Engineer: A lone tryptophan sits in a helix at this site, among loops carrying charged and hydrophobic side chains. It belongs to a cyclic-phosphate processing receiver domain-containing protein from Pseudomonadota, and our binder is a nanobody, numbered sequentially along its chain.

Target: MKVFLDDERATPEGWTRAYWPNEAIRLLETGVVEELSLDHELGDDERGTGYDVILWIEEAVALRDFRPAQIFVHSGKLASA

Starting nanobody: QVQLQESGGGLVQAGGSLRLSCAASGTTISGYPMGWYRQAPGKERELVAGITDDGTAGYADSVKSRFTISRDNAKNTVYLQMNSLKPEDTAVYYCAARSSTYLRYMYWGQGTQVTVSS

In silico complex, binder last:
């Protein structure tokens, strides 16, 4: 499963949309997520977005025997391409 | 001790459907994320579907839209509905459980054979 965490941009073909960090984390907990693409604007100065997902992954790898997915960061560049 | 027993496997023609069941005993599954793995001859075991304790389901790309994982905590049972079956779905299917603490599957069933003929 490939998960695209974004609240606005169109979901790329073959990817599963998550709008919010908690949705992405719930999908990660299923164990089938192999690739995760995070919105660049996540983790700015607001309450947690993609930064919360990164923190969850770091804790899960360190303490919970999580097998890491491949993590990408996407930006407005993807929306303009 | 968590014990898992799969049932519902068998021989089915391509395009057919099967429903696998995984009955748990020794504890309730309500606190356990659950999953279905499969292993075809000569291949590595792969996780094809997972479901969290709160019911969030995820699927491998190879089975997305054809398979549905579900749980019935009242019956202490997890299901895998398999539709539009293909010969490449032929495998031994294993039910698995993990704690919410550890994110790898620690408890396994014995497996049920699914054979899809062309």
């Amino acid at each position: 499963m490939k998960v695209f965490l974004d609240d606005e941009r169109a979901t790329p073909e073959g990817w599963t949309r998550a709008y919010w960090p908690n949705e992405a984390i719930r999908l990660l907990e299923t164990g089938v997520v192999e690739e995760l693409s995070l919105d660049h604007e996540l983790g700015d100065d607001e309450r947690g977005t993609g930064y919360d997902v990164i923190l969850w992954i770091e804790e899960a790898v360190a303490l919970r025997d999580f097998r890491p997915a491949q993590i990408f960061v996407h930006s407005g560049k993807l929306a303009s391409a | 001790q968590v014990q898992l027993q799969e049932s519902g496997g068998g021989l089915v023609q391509a395009g057919g459907s099967l429903r696998l069941s995984c009955a748990a005993s020794g504890t309730t599954i309500s606190g356990y994320p659950m999953g279905w793995y499969r292993q075809a001859p000569g291949k590595e075991r792969e996780l094809v579907a997972g479901i969290t304790d709160d019911g969030t389901a995820g699927y491998a790309d190879s089975v997305k839209s054809r398979f549905t994982i579900s749980r019935d905590n009242a019956k202490n049972t997890v299901y895998l509905q398999m539709n539009s079956l293909k010969p490449e779905d032929t495998a031994v299917y294993y039910c698995a459980a993990r704690s919410s603490t550890y994110l790898r599957y620690m408890y396994w069933g014995q497996g049920t054979q699914v054979t899809v003929s062309s």

Analyst: Every structure and binding effect here is computed, not measured. Initially, the binder's CDR3 lies against that tryptophan, W56, and the target's R64–F66 loop. CDR2 meets the target helix at R26, E29 and T30, while framework L47 rests on the target's G31 and V32.

Engineer: True or false: D53L in CDR2 weakens binding.

Analyst: True, it is predicted to weaken. The binder's D53 forms a salt bridge with the target's R26, and with leucine no reliable pose emerges. Losing that charge pairing probably hurts, so the starting design remains the running best.

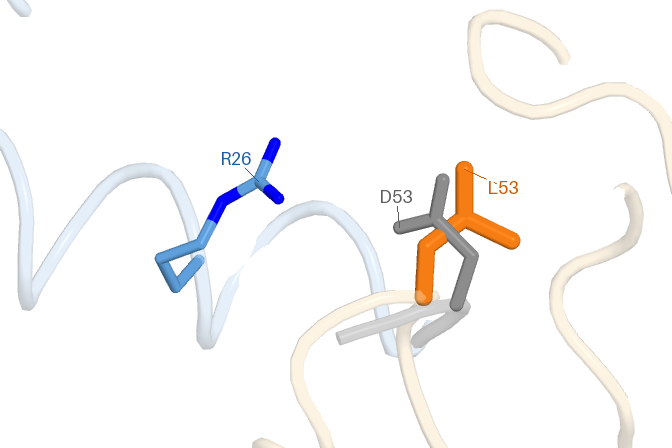
D53L overlaid on the earlier pose near R26, with the old side chain gray, the new one orange and target residues blue. Each close-up shows one of several predicted models, with close polar atoms joined by dashes; the discussion ignores those that don't recur across predictions.

Engineer: Tell me what Y102T in CDR3 does to affinity.

Analyst: It raises predicted affinity. Tyrosine leans on the target's R64, whereas threonine hydrogen-bonds to the R64 backbone and to D65. The binder's T101 loses its backbone bond to R64, but its R98 gains a salt bridge with the target's E29. A short hydroxyl side chain seems to suit this polar loop. Y102T joins the running best.

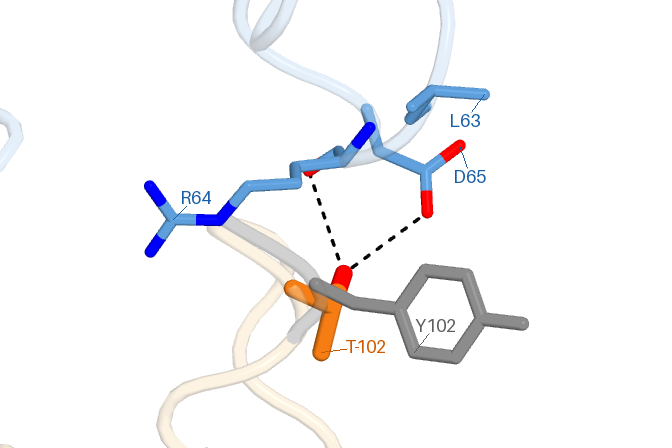
Y102T beside the target's L63, R64 and D65.

Engineer: If T102N is made, does binding suffer?

Analyst: Yes, severely, according to the prediction. Threonine's bonds to the target's R64 and D65 give way to an uncertain pose. Asparagine can also hydrogen-bond, so geometry may matter more than polarity alone. T102 stays.

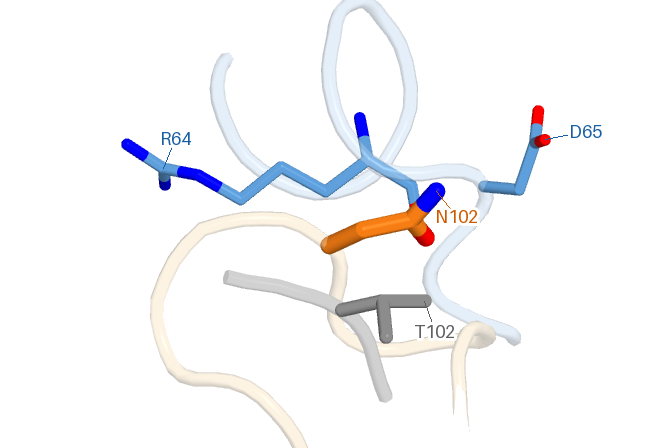
T102N with the target's R64 and D65.

Engineer: True or false: G50A in CDR2 makes a weaker binder.

Analyst: True, far weaker in the model, with no dependable pose. The binder's G50 only grazes the target's T30 and V32. Even a methyl group may crowd this approach, so glycine stays.

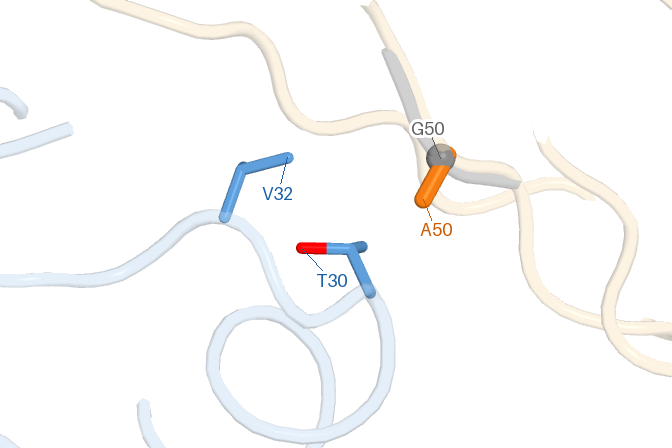
G50A placed on the earlier pose beside the target's T30 and V32.

Engineer: What does L103F in CDR3 do to affinity?

Analyst: Predicted affinity rises. Leucine nestles against the target's E29, W56, R64 and F66, with a backbone-to-backbone hydrogen bond to R64. Phenylalanine keeps all that and reaches G31, plausibly filling this partly aromatic patch better. Elsewhere, the binder's T52 gains packing on T30 and its R104 a salt bridge with D65, while its R98 loses the E29 bridge and its Y105 a bond to the T30 backbone. L103F is carried forward.

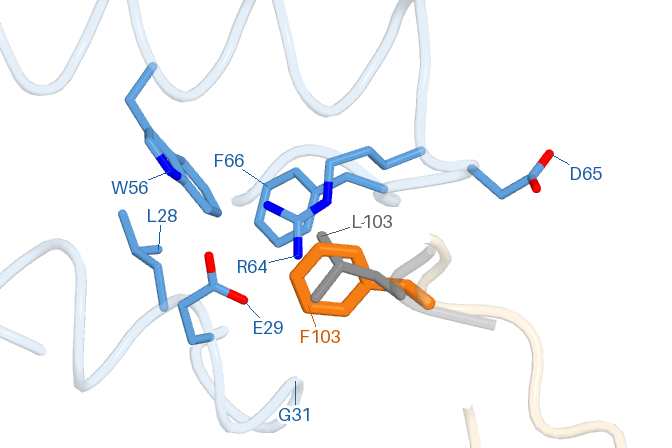
L103F among the target's E29, G31, W56, R64 and F66.

Engineer: Would binding suffer with F103H?

Analyst: Yes, a large loss is predicted. Phenylalanine's packing around the target's W56 and F66 is replaced by no convincing pose. Histidine is probably too polar for a spot that accepts leucine and phenylalanine. F103 stays.

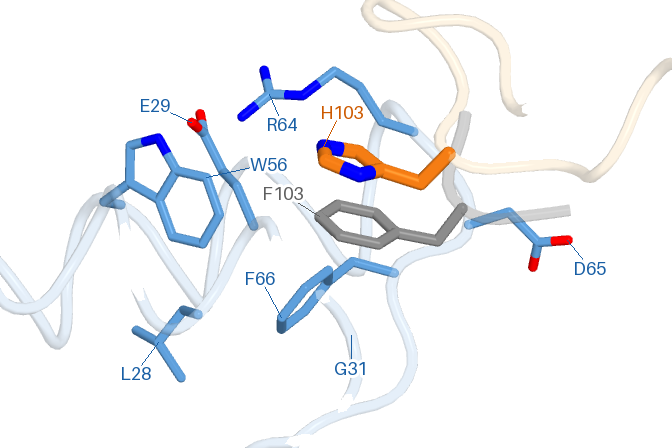
F103H near the target's W56, R64 and F66.

Engineer: True or false: R104V in CDR3 weakens binding.

Analyst: False; predicted binding barely shifts. Arginine's salt bridge with the target's D65 becomes simple packing by valine, suggesting the bridge adds little net benefit. The running best keeps R104.

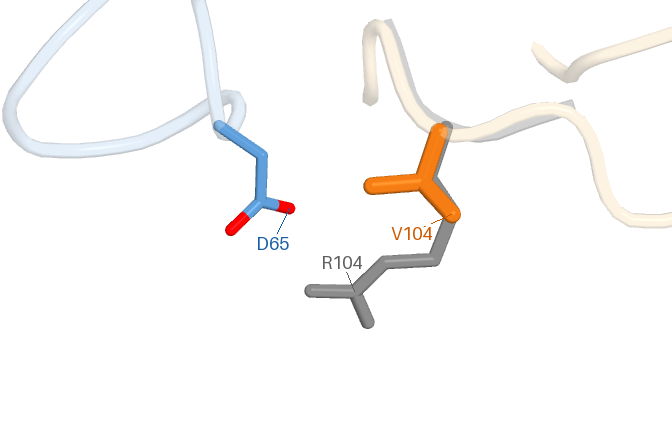
R104V next to the target's D65.

Engineer: Tell me how Y59F in CDR2 affects affinity.

Analyst: It leaves modelled affinity about the same. Either ring just brushes the target's M1 and V32, so the hydroxyl seems dispensable. The binder's R104 also loses its bridge to D65 without evident cost. The mutation is not kept.

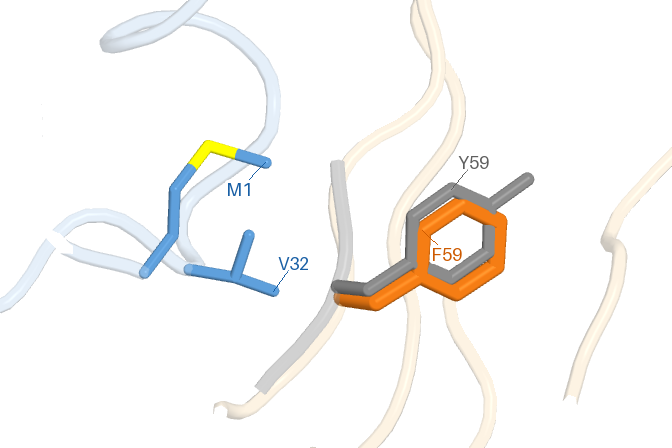
Y59F alongside the target's M1 and V32.

Engineer: If we make F103Y, does binding suffer?

Analyst: Yes, it is expected to. Tyrosine retains most of phenylalanine's contacts but misses the target's G31. The binder's S100 loses its backbone bond to R64, and its R98 is no longer close to that like charge. As with histidine, added polarity seems unwelcome. F103 remains.

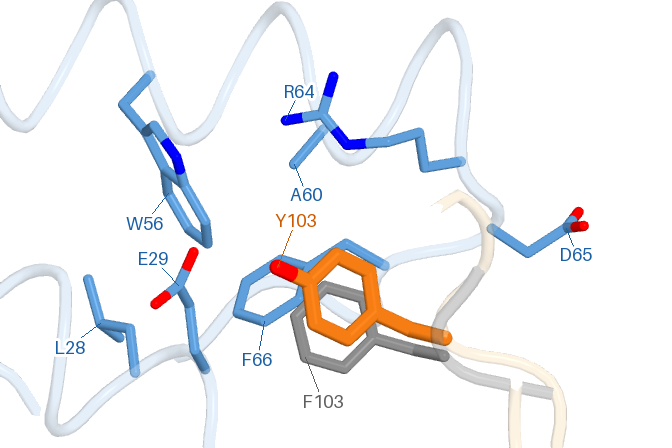
F103Y among the target's E29, W56, R64 and F66.

Engineer: True or false: G58S in CDR2 weakens the binder.

Analyst: True, and sharply, in the prediction. The binder's G58 skims the target's M1, T30 and V32, and serine yields no trustworthy pose. There may be no room for a side chain. Glycine stays.

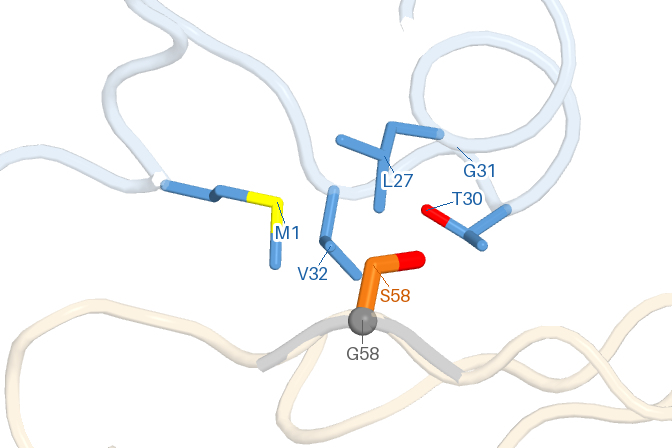
G58S superimposed on the earlier pose near the target's M1, T30 and V32.

Engineer: What happens to affinity with Y105R in CDR3?

Analyst: Predicted affinity falls steeply, and the pose becomes uncertain. The binder's Y105 has only glancing contact with the target's T30, which doesn't explain so large a loss. The ring might support CDR3's shape; we keep it.

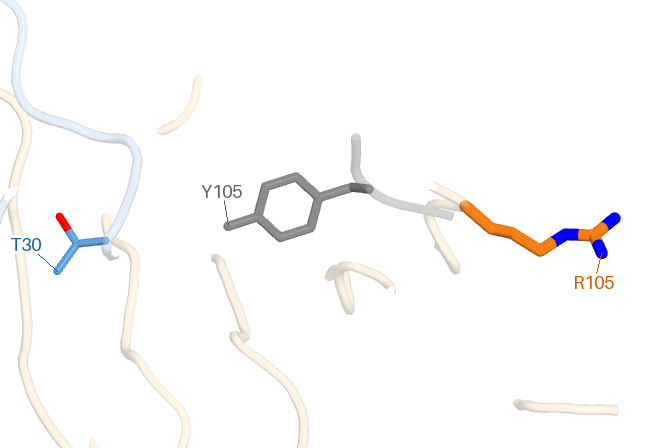
Y105R laid over the earlier pose by the target's T30.

Engineer: Would G58Q hurt binding?

Analyst: Yes, badly, by the model. Where glycine slips past the target's M1, T30 and V32, glutamine gives no settled pose. That fits the crowding suggested by serine, and G58 remains.

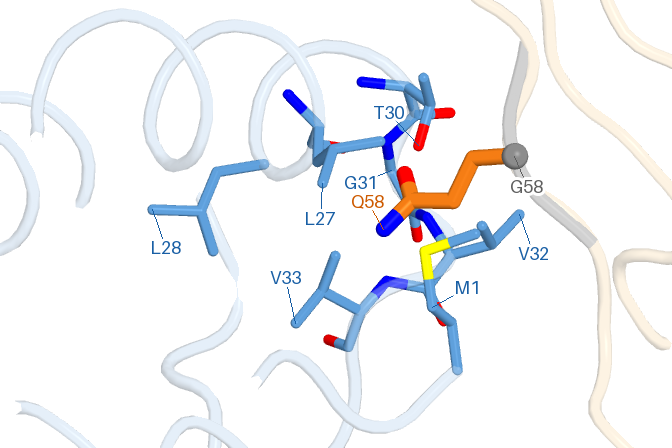
G58Q set on the earlier pose near the target's M1, T30, G31 and V32.

Engineer: True or false: Y59S makes a weaker binder.

Analyst: False, it is predicted to be stronger. Serine, like tyrosine, hardly meets the target's M1 and V32, so the gain looks indirect. The binder's framework D61 now packs on M1 and E34, and its R98 regains the E29 salt bridge, although its K64 loses a hydrogen bond to the target's T16. Since phenylalanine makes little difference, removing the ring may be what lets the binder settle. Y59S enters the running best.

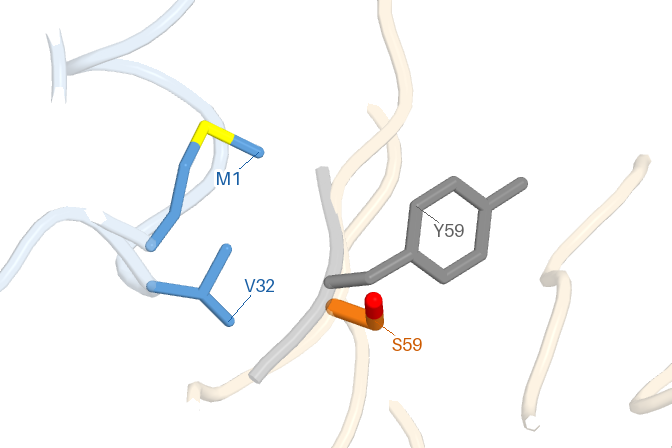
Y59S beside the target's M1 and V32.

Engineer: Tell me what G58D does to affinity.

Analyst: It lowers computed affinity greatly. Glycine's light touch on the target's M1, T30 and V32 gives way to no credible pose. Small, long and charged replacements all fare alike, pointing to tight space or a backbone shape that needs glycine. G58 stays.

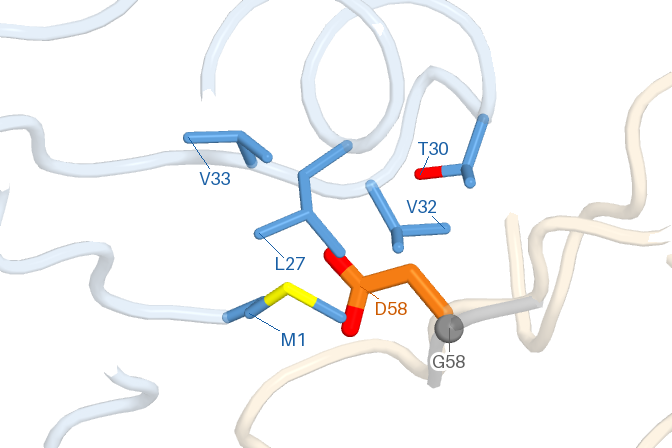
G58D overlaid on the earlier pose near the target's M1, T30 and V32.

Engineer: If R98H is made in CDR3, does binding suffer?

Analyst: Yes, predicted binding weakens. Arginine hydrogen-bonds to the backbone of the target's E29 and pairs with its carboxylate, despite the target's positive R64 nearby. Histidine holds no lasting contact, and the binder's D61 loses its packing on E34. Shorter and mostly neutral, histidine probably cannot do arginine's job. R98 stays.

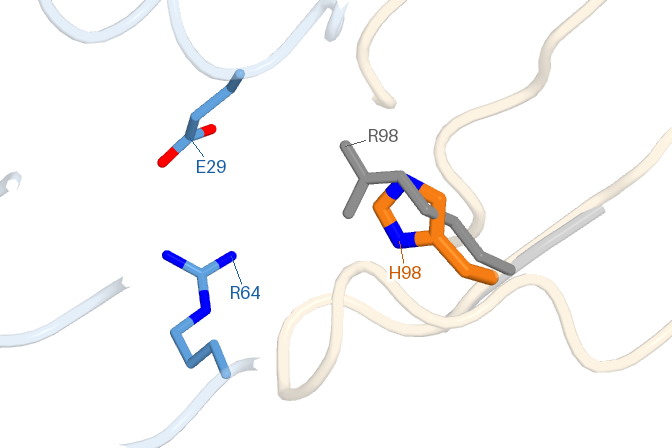
R98H with the target's E29 and R64.

Engineer: True or false: R98Y weakens binding.

Analyst: True, with a large predicted drop and no reliable pose. Tyrosine cannot reproduce arginine's salt bridge to the target's E29, and its ring may fit poorly too. Arginine is retained.

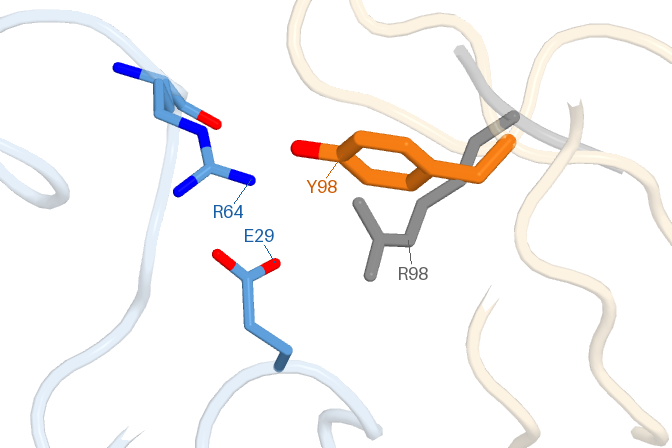
R98Y placed on the earlier pose near the target's E29 and R64.

Engineer: And what does T52R in CDR2 do to affinity?

Analyst: It cuts predicted affinity drastically. Threonine sits against the target's E29 and T30, while arginine leaves the pose unresolved. Although E29 offers an opposite charge, arginine may be too bulky here, or repelled by the target's R26. T52 stays.

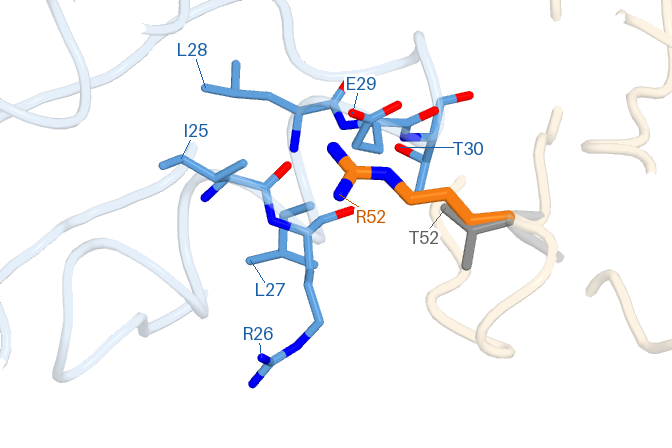
T52R superimposed on the earlier pose near the target's R26, E29 and T30.

Engineer: Which design comes out best overall?

Analyst: The one carrying Y59S/Y102T/L103F, predicted to bind far better than the start, with a confidently modelled interface.

Final nanobody: QVQLQESGGGLVQAGGSLRLSCAASGTTISGYPMGWYRQAPGKERELVAGITDDGTAGSADSVKSRFTISRDNAKNTVYLQMNSLKPEDTAVYYCAARSSTTFRYMYWGQGTQVTVSS

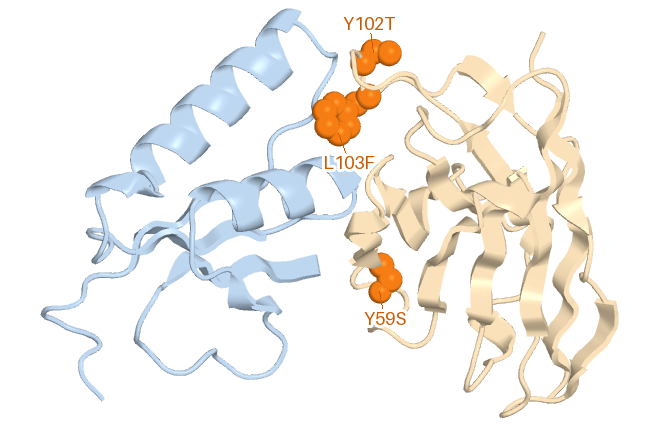
The final complex, with the target pale blue, the binder pale orange and the side chains changed from the start as orange spheres.

Engineer: So what does this target want from a binder?

Analyst: The predictions favor a nonpolar ring at binder position 103 against the target's W56 and F66, threonine at 102 bonding to the target's R64–D65 loop, and arginine at 98 engaging the target's E29. The binder's S100 and F103 add backbone bonds to R64, its T52 and T56 rest on the target helix, and its L47 covers G31 and V32. Serine at 59 is favored, with the binder's D61 reaching the target's M1 and forming a salt bridge with K2.

They disfavor side chains at binder glycines 50 and 58, polar rings at 103, asparagine at 102, histidine or tyrosine at 98, and arginine at 52 or 105. Leucine at 53 is also disfavored, though the D53 bridge to the target's R26 is not evident in the final interface. Position 104 tolerates valine, but elsewhere a faint contact is no guarantee that a residue is free to change.